Side-chain swaps in a minibinder for a Rhizobium DUF551 protein

The target was a DUF551 domain-containing protein from Rhizobium, or possibly one domain of it. The binding site spanned several strands and nearby loops, including both ends of the chain. The binder was a helical miniprotein of 79 residues.

Target sequence: MELKWQTISDRSKVKDGRQIIIGAQDEAGFHYNVVFYHQPLEVWYGGPGIKVRDEDIERWAEIPAPE

Starting binder: SAELLRLIWRLQQISRKNPPAFELLLVAVDLYLERVEGDAKSARFKELKKEAERRAKKSYGKMSPEARKVFAEFMRALA

The two are predicted to dock like this:
Amino acid sequence: MELKWQTISDRSKVKDGRQIIIGAQDEAGFHYNVVFYHQPLEVWYGGPGIKVRDEDIERWAEIPAPE
Amino acid sequence: SAELLRLIWRLQQISRKNPPAFELLLVAVDLYLERVEGDAKSARFKELKKEAERRAKKSYGKMSPEARKVFAEFMRALA
Repeated sequence: MELKWQTISDRSKVKDGRQIIIGAQDEAGFHYNVVFYHQPLEVWYGGPGIKVRDEDIERWAEIPAPE
Repeated sequence: SAELLRLIWRLQQISRKNPPAFELLLVAVDLYLERVEGDAKSARFKELKKEAERRAKKSYGKMSPEARKVFAEFMRALA
């Protein structure tokens, strides 16, 4: 079992409050985060002080449930 | 690595009911990805493990015993 990385930008199916794993680029380099989408502000929230714009996500994956 | 992902899924379920456990979820995901996509023998991986333990300890009193137990299992499986 491994993460299924997706590079497509259409994430509408997962903008329902579920947590996903992302890889995103910023000035400090490439970083992984666990985030969920905040509909009113149209940003992904992670841990404290972590906000990721949808366009900055380079790849994403859902956390797989055990079979 | 299937064991690691199963424990990450468990931490996710716990974090939905116990928000402080979200910190452990973040830390576990970072370690997993560095292990499987990075160099598990590197100084960076060793530093991430130290930082992970430090972050977990900082939040220890605010999270459920279940979260701490699953995270401990994760750290053992990571080794």

All structures and outcomes here were predicted by computer, and none was tested by experiment.

In the starting model, the binder's first helix lay against target M1, E2, L3, Q19 and the stretch from I63 to P66. Its second helix crossed the strands bearing target I21, Y32 and V34 and reached W5 and R59. Every swap was made in the binder, and each trial was built on and compared with the running best.

Trial 1 combined L25M, L33I and E37G in the second helix. L25 had rested on target V34 and L33 on target W5 and Y32, while E37 hydrogen-bonded to those same aromatics and formed a salt bridge with target R59. Computed binding went down. M25 and I33 kept the old partners, but G37 had no lasting contact, and binder I8 lost touch with target I63. Glycine can loosen a helix, though no single swap could be blamed.

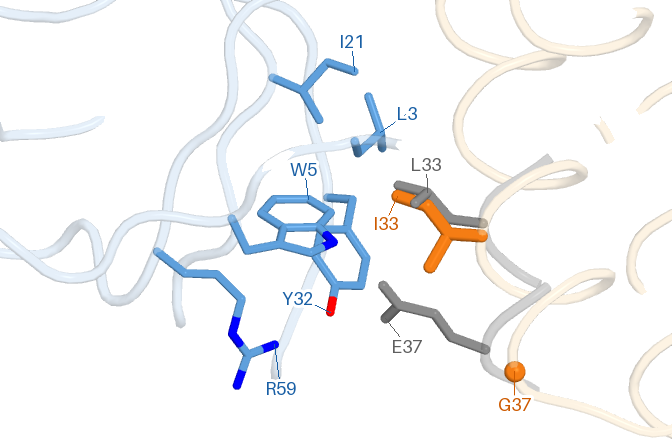
L33I and E37G near target L3, W5, I21, Y32 and R59, with old side chains in gray, new ones in orange and target residues in blue. The close-ups each come from a single predicted structure, whose polar contacts are dashed; the text follows the consensus of the predictions, so the two can differ.

Trial 2 made S15N, where the first helix's serine had only grazed target Q19. The swap was predicted to weaken binding. Asparagine hydrogen-bonded to Q19, but binder Q12 no longer nestled against that residue. The larger side chain may have disturbed its neighbor's fit.

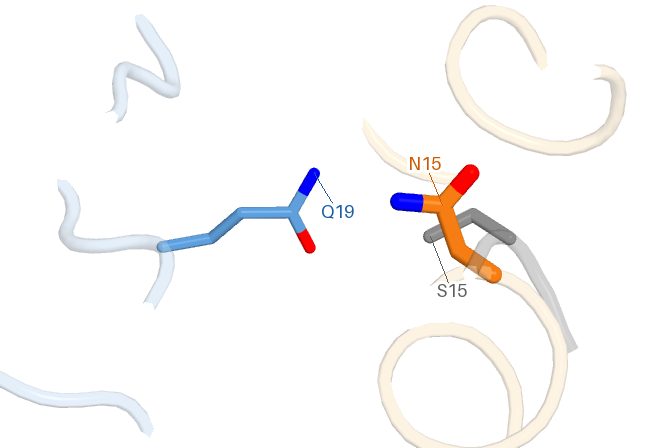
S15N beside target Q19.

Trial 3 brought together R6Q, F22L and V29L. R6 had leaned on target P66, F22 had covered target Q19, V34 and G46, and V29 had sat against target I21 and V34. Computed binding fell sharply, and the binder could not be placed reliably. Losing the broad ring at 22 or adding bulk at 29 might have been responsible, but there were no trustworthy contacts to decide it.

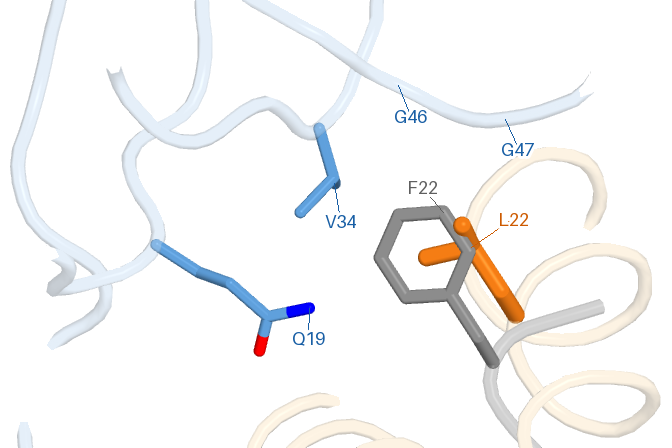
F22L with target Q19, V34, G46 and G47.

Trial 4 tested L26Q, replacing a second-helix leucine that touched target V34. This was predicted to stabilize the complex. Glutamine stayed against V34 and added hydrogen bonds to the backbone of target V34 and G46. Its amide probably satisfied backbone groups that leucine could only cover. The design with Q26 became the running best.

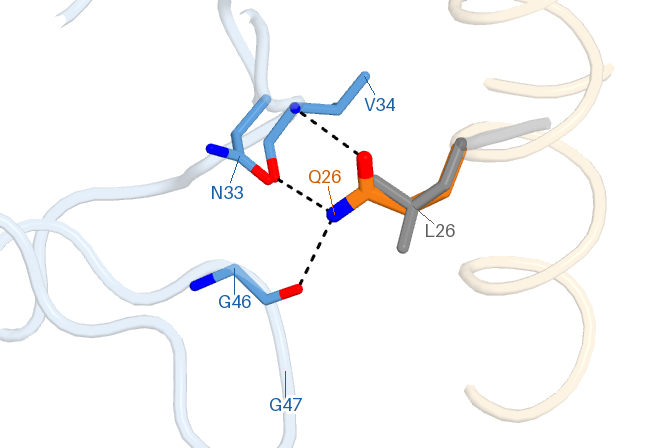
L26Q among target N33, V34, G46 and G47.

Trial 5 introduced R6Y, L25I and L33S. In the running best, R6 met target P66, L25 met target Q19 and V34, and L33 met target Y32. The set was predicted to destabilize the complex severely, and no dependable binding arrangement emerged. Serine would have stripped away hydrophobic surface beside target Y32, but its share of the loss was unknown.

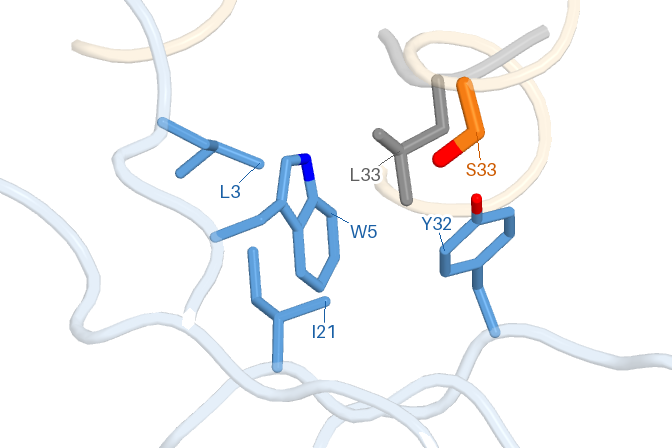
L33S near target L3, W5, I21 and Y32.

Trial 6 made L25I alone, at the leucine lying against target Q19 and V34. Computed binding dropped steeply. Isoleucine retained V34 but not Q19. Despite some new packing elsewhere, binder S15 lost the hydrogen bond it had by then formed with target Q19, F22 left target V34, and Q26 lost its bond to the target G46 backbone. Branching next to the backbone probably changed how the helix sat. This swap could have been enough to explain trial 5.

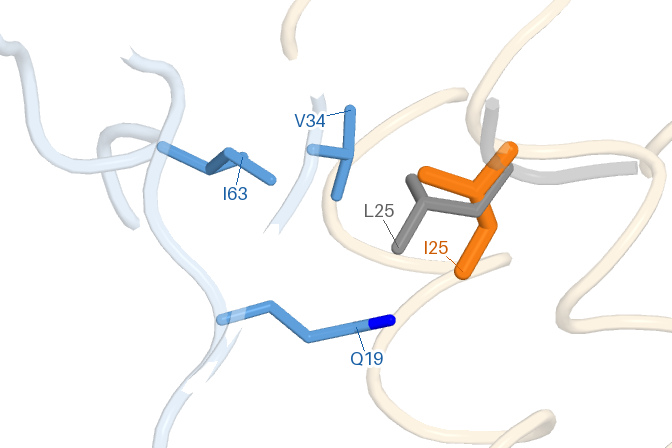
L25I with target Q19, V34 and I63.

Trial 7 shortened an acidic side chain with E37D. The glutamate had lain against target Y32, hydrogen-bonded to it and paired with target R59. Computed binding stayed about level. Aspartate made no persistent contact, so the glutamate's interactions seemed to contribute little, perhaps because water competed for them. E37 stayed.

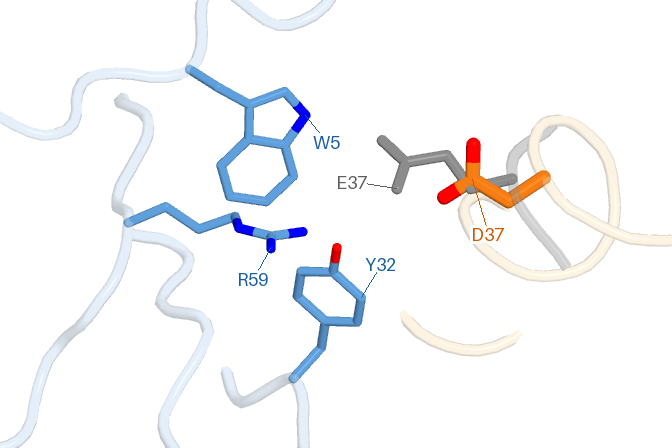
E37D near target W5, Y32 and R59.

Trial 8 tried A2R at the start of the first helix, where alanine touched target M1. The swap was predicted to leave binding essentially unchanged and was not kept. Arginine also touched only M1, suggesting room for a long side chain but no new partner for it.

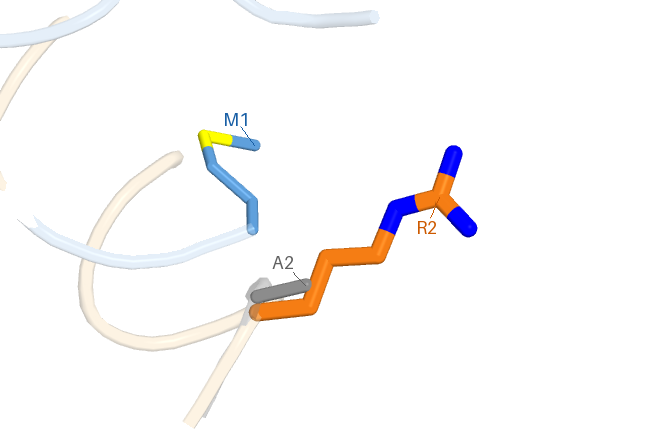
A2R beside target M1.

Trial 9 reversed a charge with E37K, at the glutamate that engaged target Y32 and R59. Again, computed binding hardly moved. Lysine found no stable partner and may simply have turned toward solvent. Together with trial 7, this argued that the salt bridge was dispensable. The running best was unchanged.

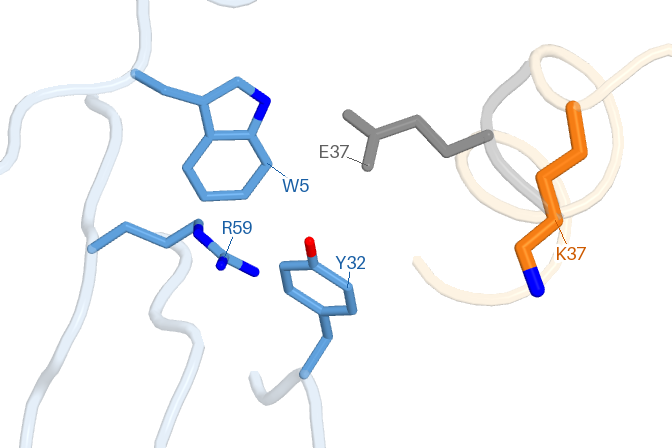
E37K near target W5, Y32 and R59.

Trial 10 grouped A2G, V29L and E37Y. A2 had contacted target M1, V29 target I21 and V34, and E37 target Y32 and R59. Binding was predicted to weaken greatly. G2 only brushed target M1 and Y37 only brushed target W5, while L29 kept the valine's partners and added target N33. Since positions 2 and 37 had tolerated other swaps, crowding at 29 was a plausible cause, though glycine and tyrosine had not been tested there alone.

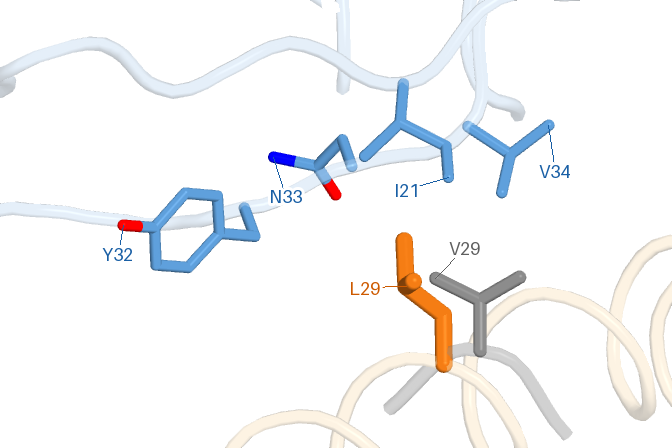
V29L with target I21, Y32, N33 and V34.

Trial 11 consisted of L5E, R16Q and V29I. L5 had lain along target M1, E2 and L3, R16 had skimmed target R18 and Q19, and V29 had met target I21 and V34. Computed binding went far down, and the binder's position became uncertain. A negative charge would likely suit the mostly hydrophobic patch around target E2 poorly, and position 29 had again been enlarged, but the effects could not be separated.

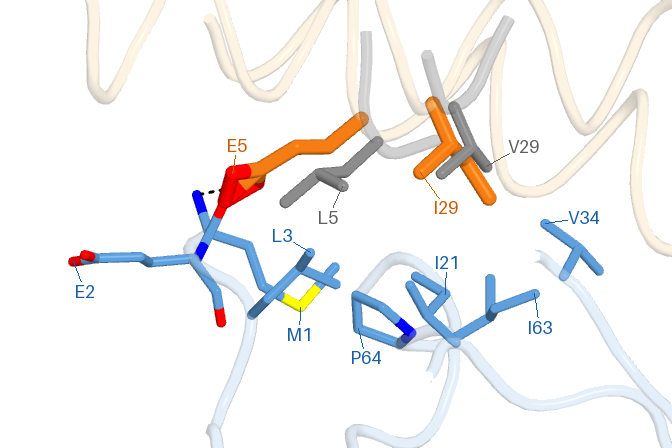
L5E and V29I with target M1, E2, L3, I21, V34, I63 and P64.

Trial 12 applied L5H, F22H and L25V. L5 had contacted target M1, E2 and L3; F22 and L25 both touched target Q19 and V34, with F22 also reaching G46. These swaps were predicted to destabilize the complex, and the binder shifted. H5 touched target M1, P64 and P66 and hydrogen-bonded to the P64 backbone. H22 hydrogen-bonded to target Q19 and touched F36, while V25 held only Q19. With both 22 and 25 off target V34, the new polar contacts apparently could not replace the hydrophobic fit.

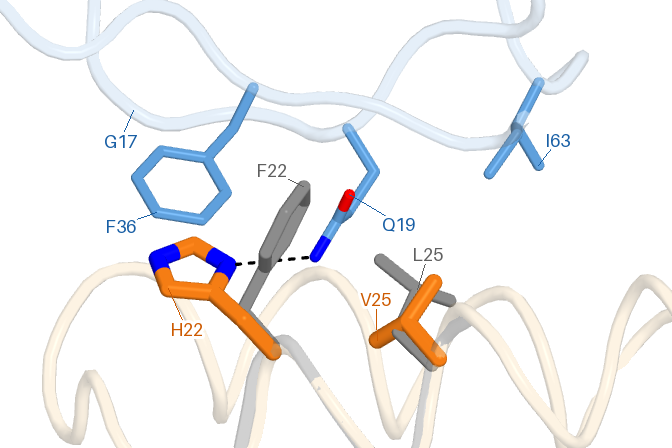
F22H and L25V with target G17, Q19, F36 and I63, the old binder overlaid on the new pose.

Trial 13 made D30N in the second helix, where aspartate had only faint contact with target Y32. Computed binding went up. Asparagine hydrogen-bonded to the backbone of that tyrosine, and binder Q12 gained a hydrogen bond to target Q19. An amide can donate a hydrogen bond where a charged carboxylate cannot, and it costs less to bury, so it probably suited the strand better. N30 joined Q26 in the running best.

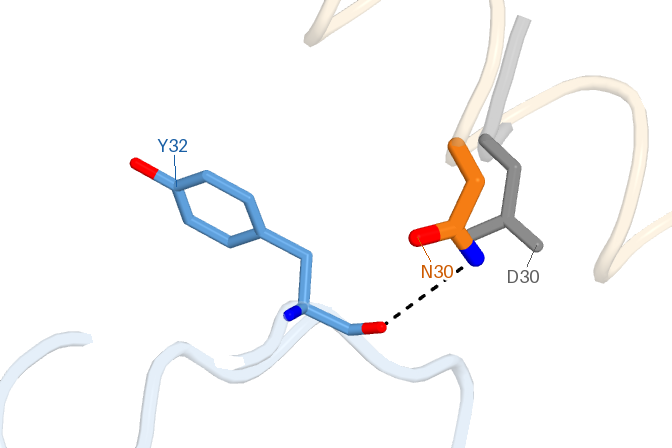
D30N beside target Y32.

Trial 14 joined Q12N, L33I and K50E. Q12 had hydrogen-bonded to the side chain and backbone of target Q19 and touched target I63. L33 had rested on target W5 and Y32, and K50, in the third helix, had no regular target contact. The combination was predicted to strengthen binding. N12 kept I63 and the side-chain bond to Q19, I33 added target L3, and E50 stayed clear of the target. Binder W9 gained target P64, I8 lost target I63, and E37 moved its hydrogen bond from target Y32 to W5. Fuller packing at 33 may have helped, but no swap was isolated, and L33I had also been part of the predicted loss in trial 1. All three were carried forward.

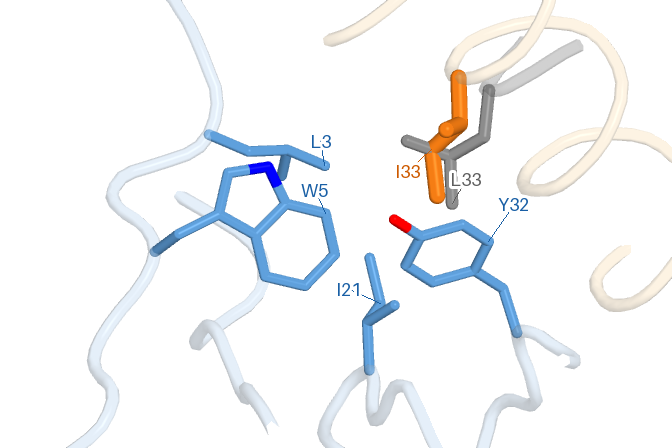
L33I with target L3, W5, I21 and Y32.

Trial 15 used R6A to trim the arginine lying on target P66. No appreciable change in binding was predicted. Alanine made only glancing contact with target M1 and P66, so the arginine's packing probably mattered little. R6 was retained.

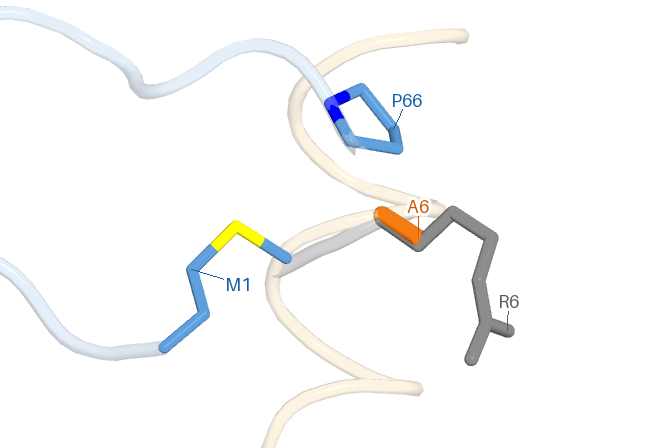
R6A near target M1 and P66.

Trial 16 tested I33Y, at the isoleucine set against target L3, W5 and Y32. The swap was predicted to weaken binding substantially. Tyrosine kept L3 and Y32 but lost W5. Binder Y32 came off target L3, and E37 let go of target W5 and R59. New contacts, including a hydrogen bond from binder R44 to the target F30 backbone, did not compensate. The ring was probably too bulky for a spot that had accommodated leucine and isoleucine.

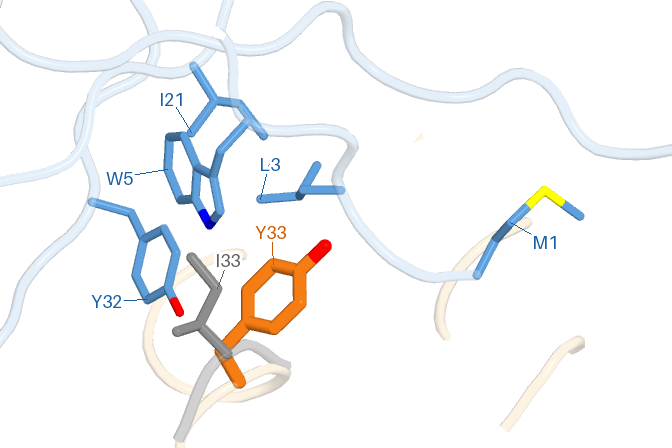
I33Y with target M1, L3, W5, I21 and Y32.

Trial 17 made S15V, replacing the serine hydrogen-bonded to target Q19. Computed binding declined. Valine scarcely reached Q19, and binder N12 lost its own hydrogen bond to that residue. As with asparagine in trial 2, a larger side chain at 15 appeared to unsettle the contact from position 12.

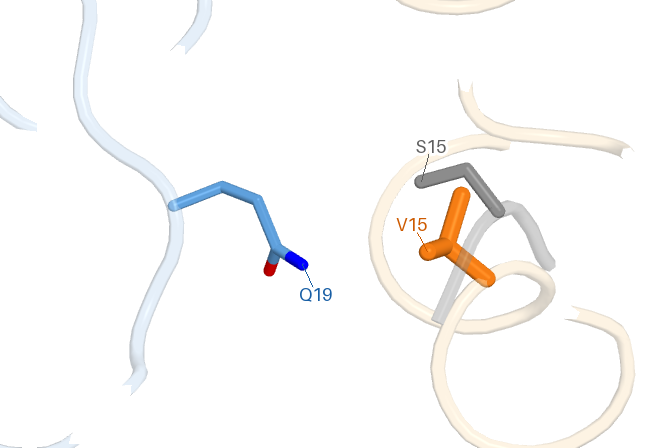
S15V beside target Q19.

Trial 18 combined W9Y, L25I and E37D. W9 had stretched along target I63, P64, A65 and P66, L25 had touched target V34, and E37 had bonded with target W5 and R59. A large loss of complex stability was predicted. Y9 and I25 kept the same partners, D37 had none, and binder N12 touched target Q19 without hydrogen-bonding to it. Given trials 6 and 7, L25I was the likeliest cause, which left the effect of tyrosine at 9 unresolved.

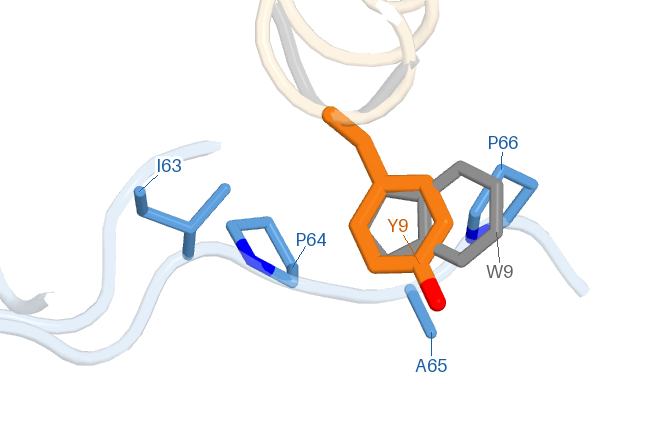
W9Y along target I63, P64, A65 and P66.

Trial 19 introduced V27D at a second-helix position with no sustained target contact. Computed binding was about the same. Aspartate did not engage the target either, which probably explained the indifference, and the swap was not kept.

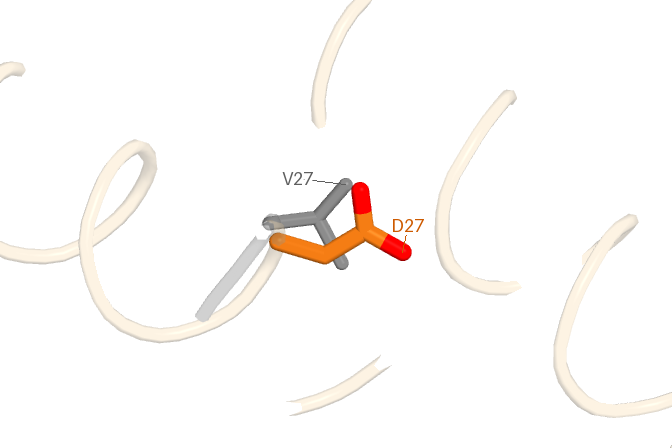
V27D, with no target residue close enough to be drawn.

The best design overall came from trial 14 and carried Q12N, L26Q, D30N, L33I and K50E. It was predicted to bind far more strongly than the starting design, with a confidently modelled interface.

Final binder: SAELLRLIWRLNQISRKNPPAFELLQVAVNLYIERVEGDAKSARFKELKEEAERRAKKSYGKMSPEARKVFAEFMRALA

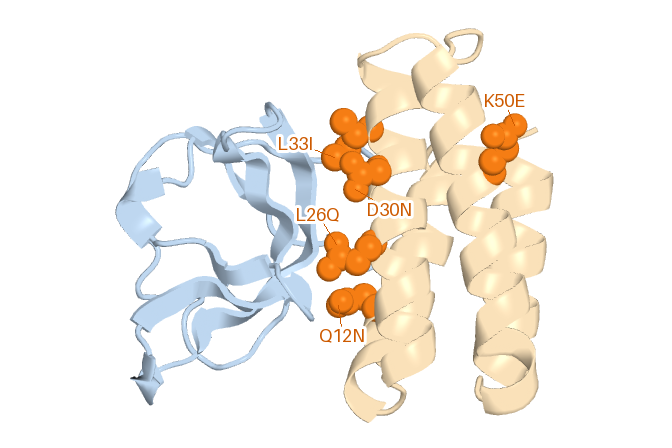
The whole final complex, with the target in pale blue, the binder in pale orange and side chains that differ from the start as orange spheres.

For this target, the predictions favored a closely fitted hydrophobic face with neutral amides reaching the target's backbone. The clearest predicted gains came from binder Q26, bonded to the backbone of target V34 and G46, and binder N30, bonded to that of target Y32. Leucine was preferred at binder position 25, against target V34, and a medium aliphatic side chain at 33, against target L3, W5 and Y32. Target Q19 was best met by a small serine at 15 alongside an amide at 12.

Binder L5 on the target's first residues, W9 along target I63 to P66, F22 over target Q19, V34 and G46, V29 on target I21 and V34, and Y32 on target L3 completed the face. The case for these was less direct, since none was swapped alone. Binder positions 2, 6, 27 and 37 tolerated the single swaps tried, even when a salt bridge was lost. The predictions disfavored isoleucine at 25, tyrosine at 33, larger residues at 15 and, more tentatively, extra bulk at 29 or polar replacements at 5 and 22.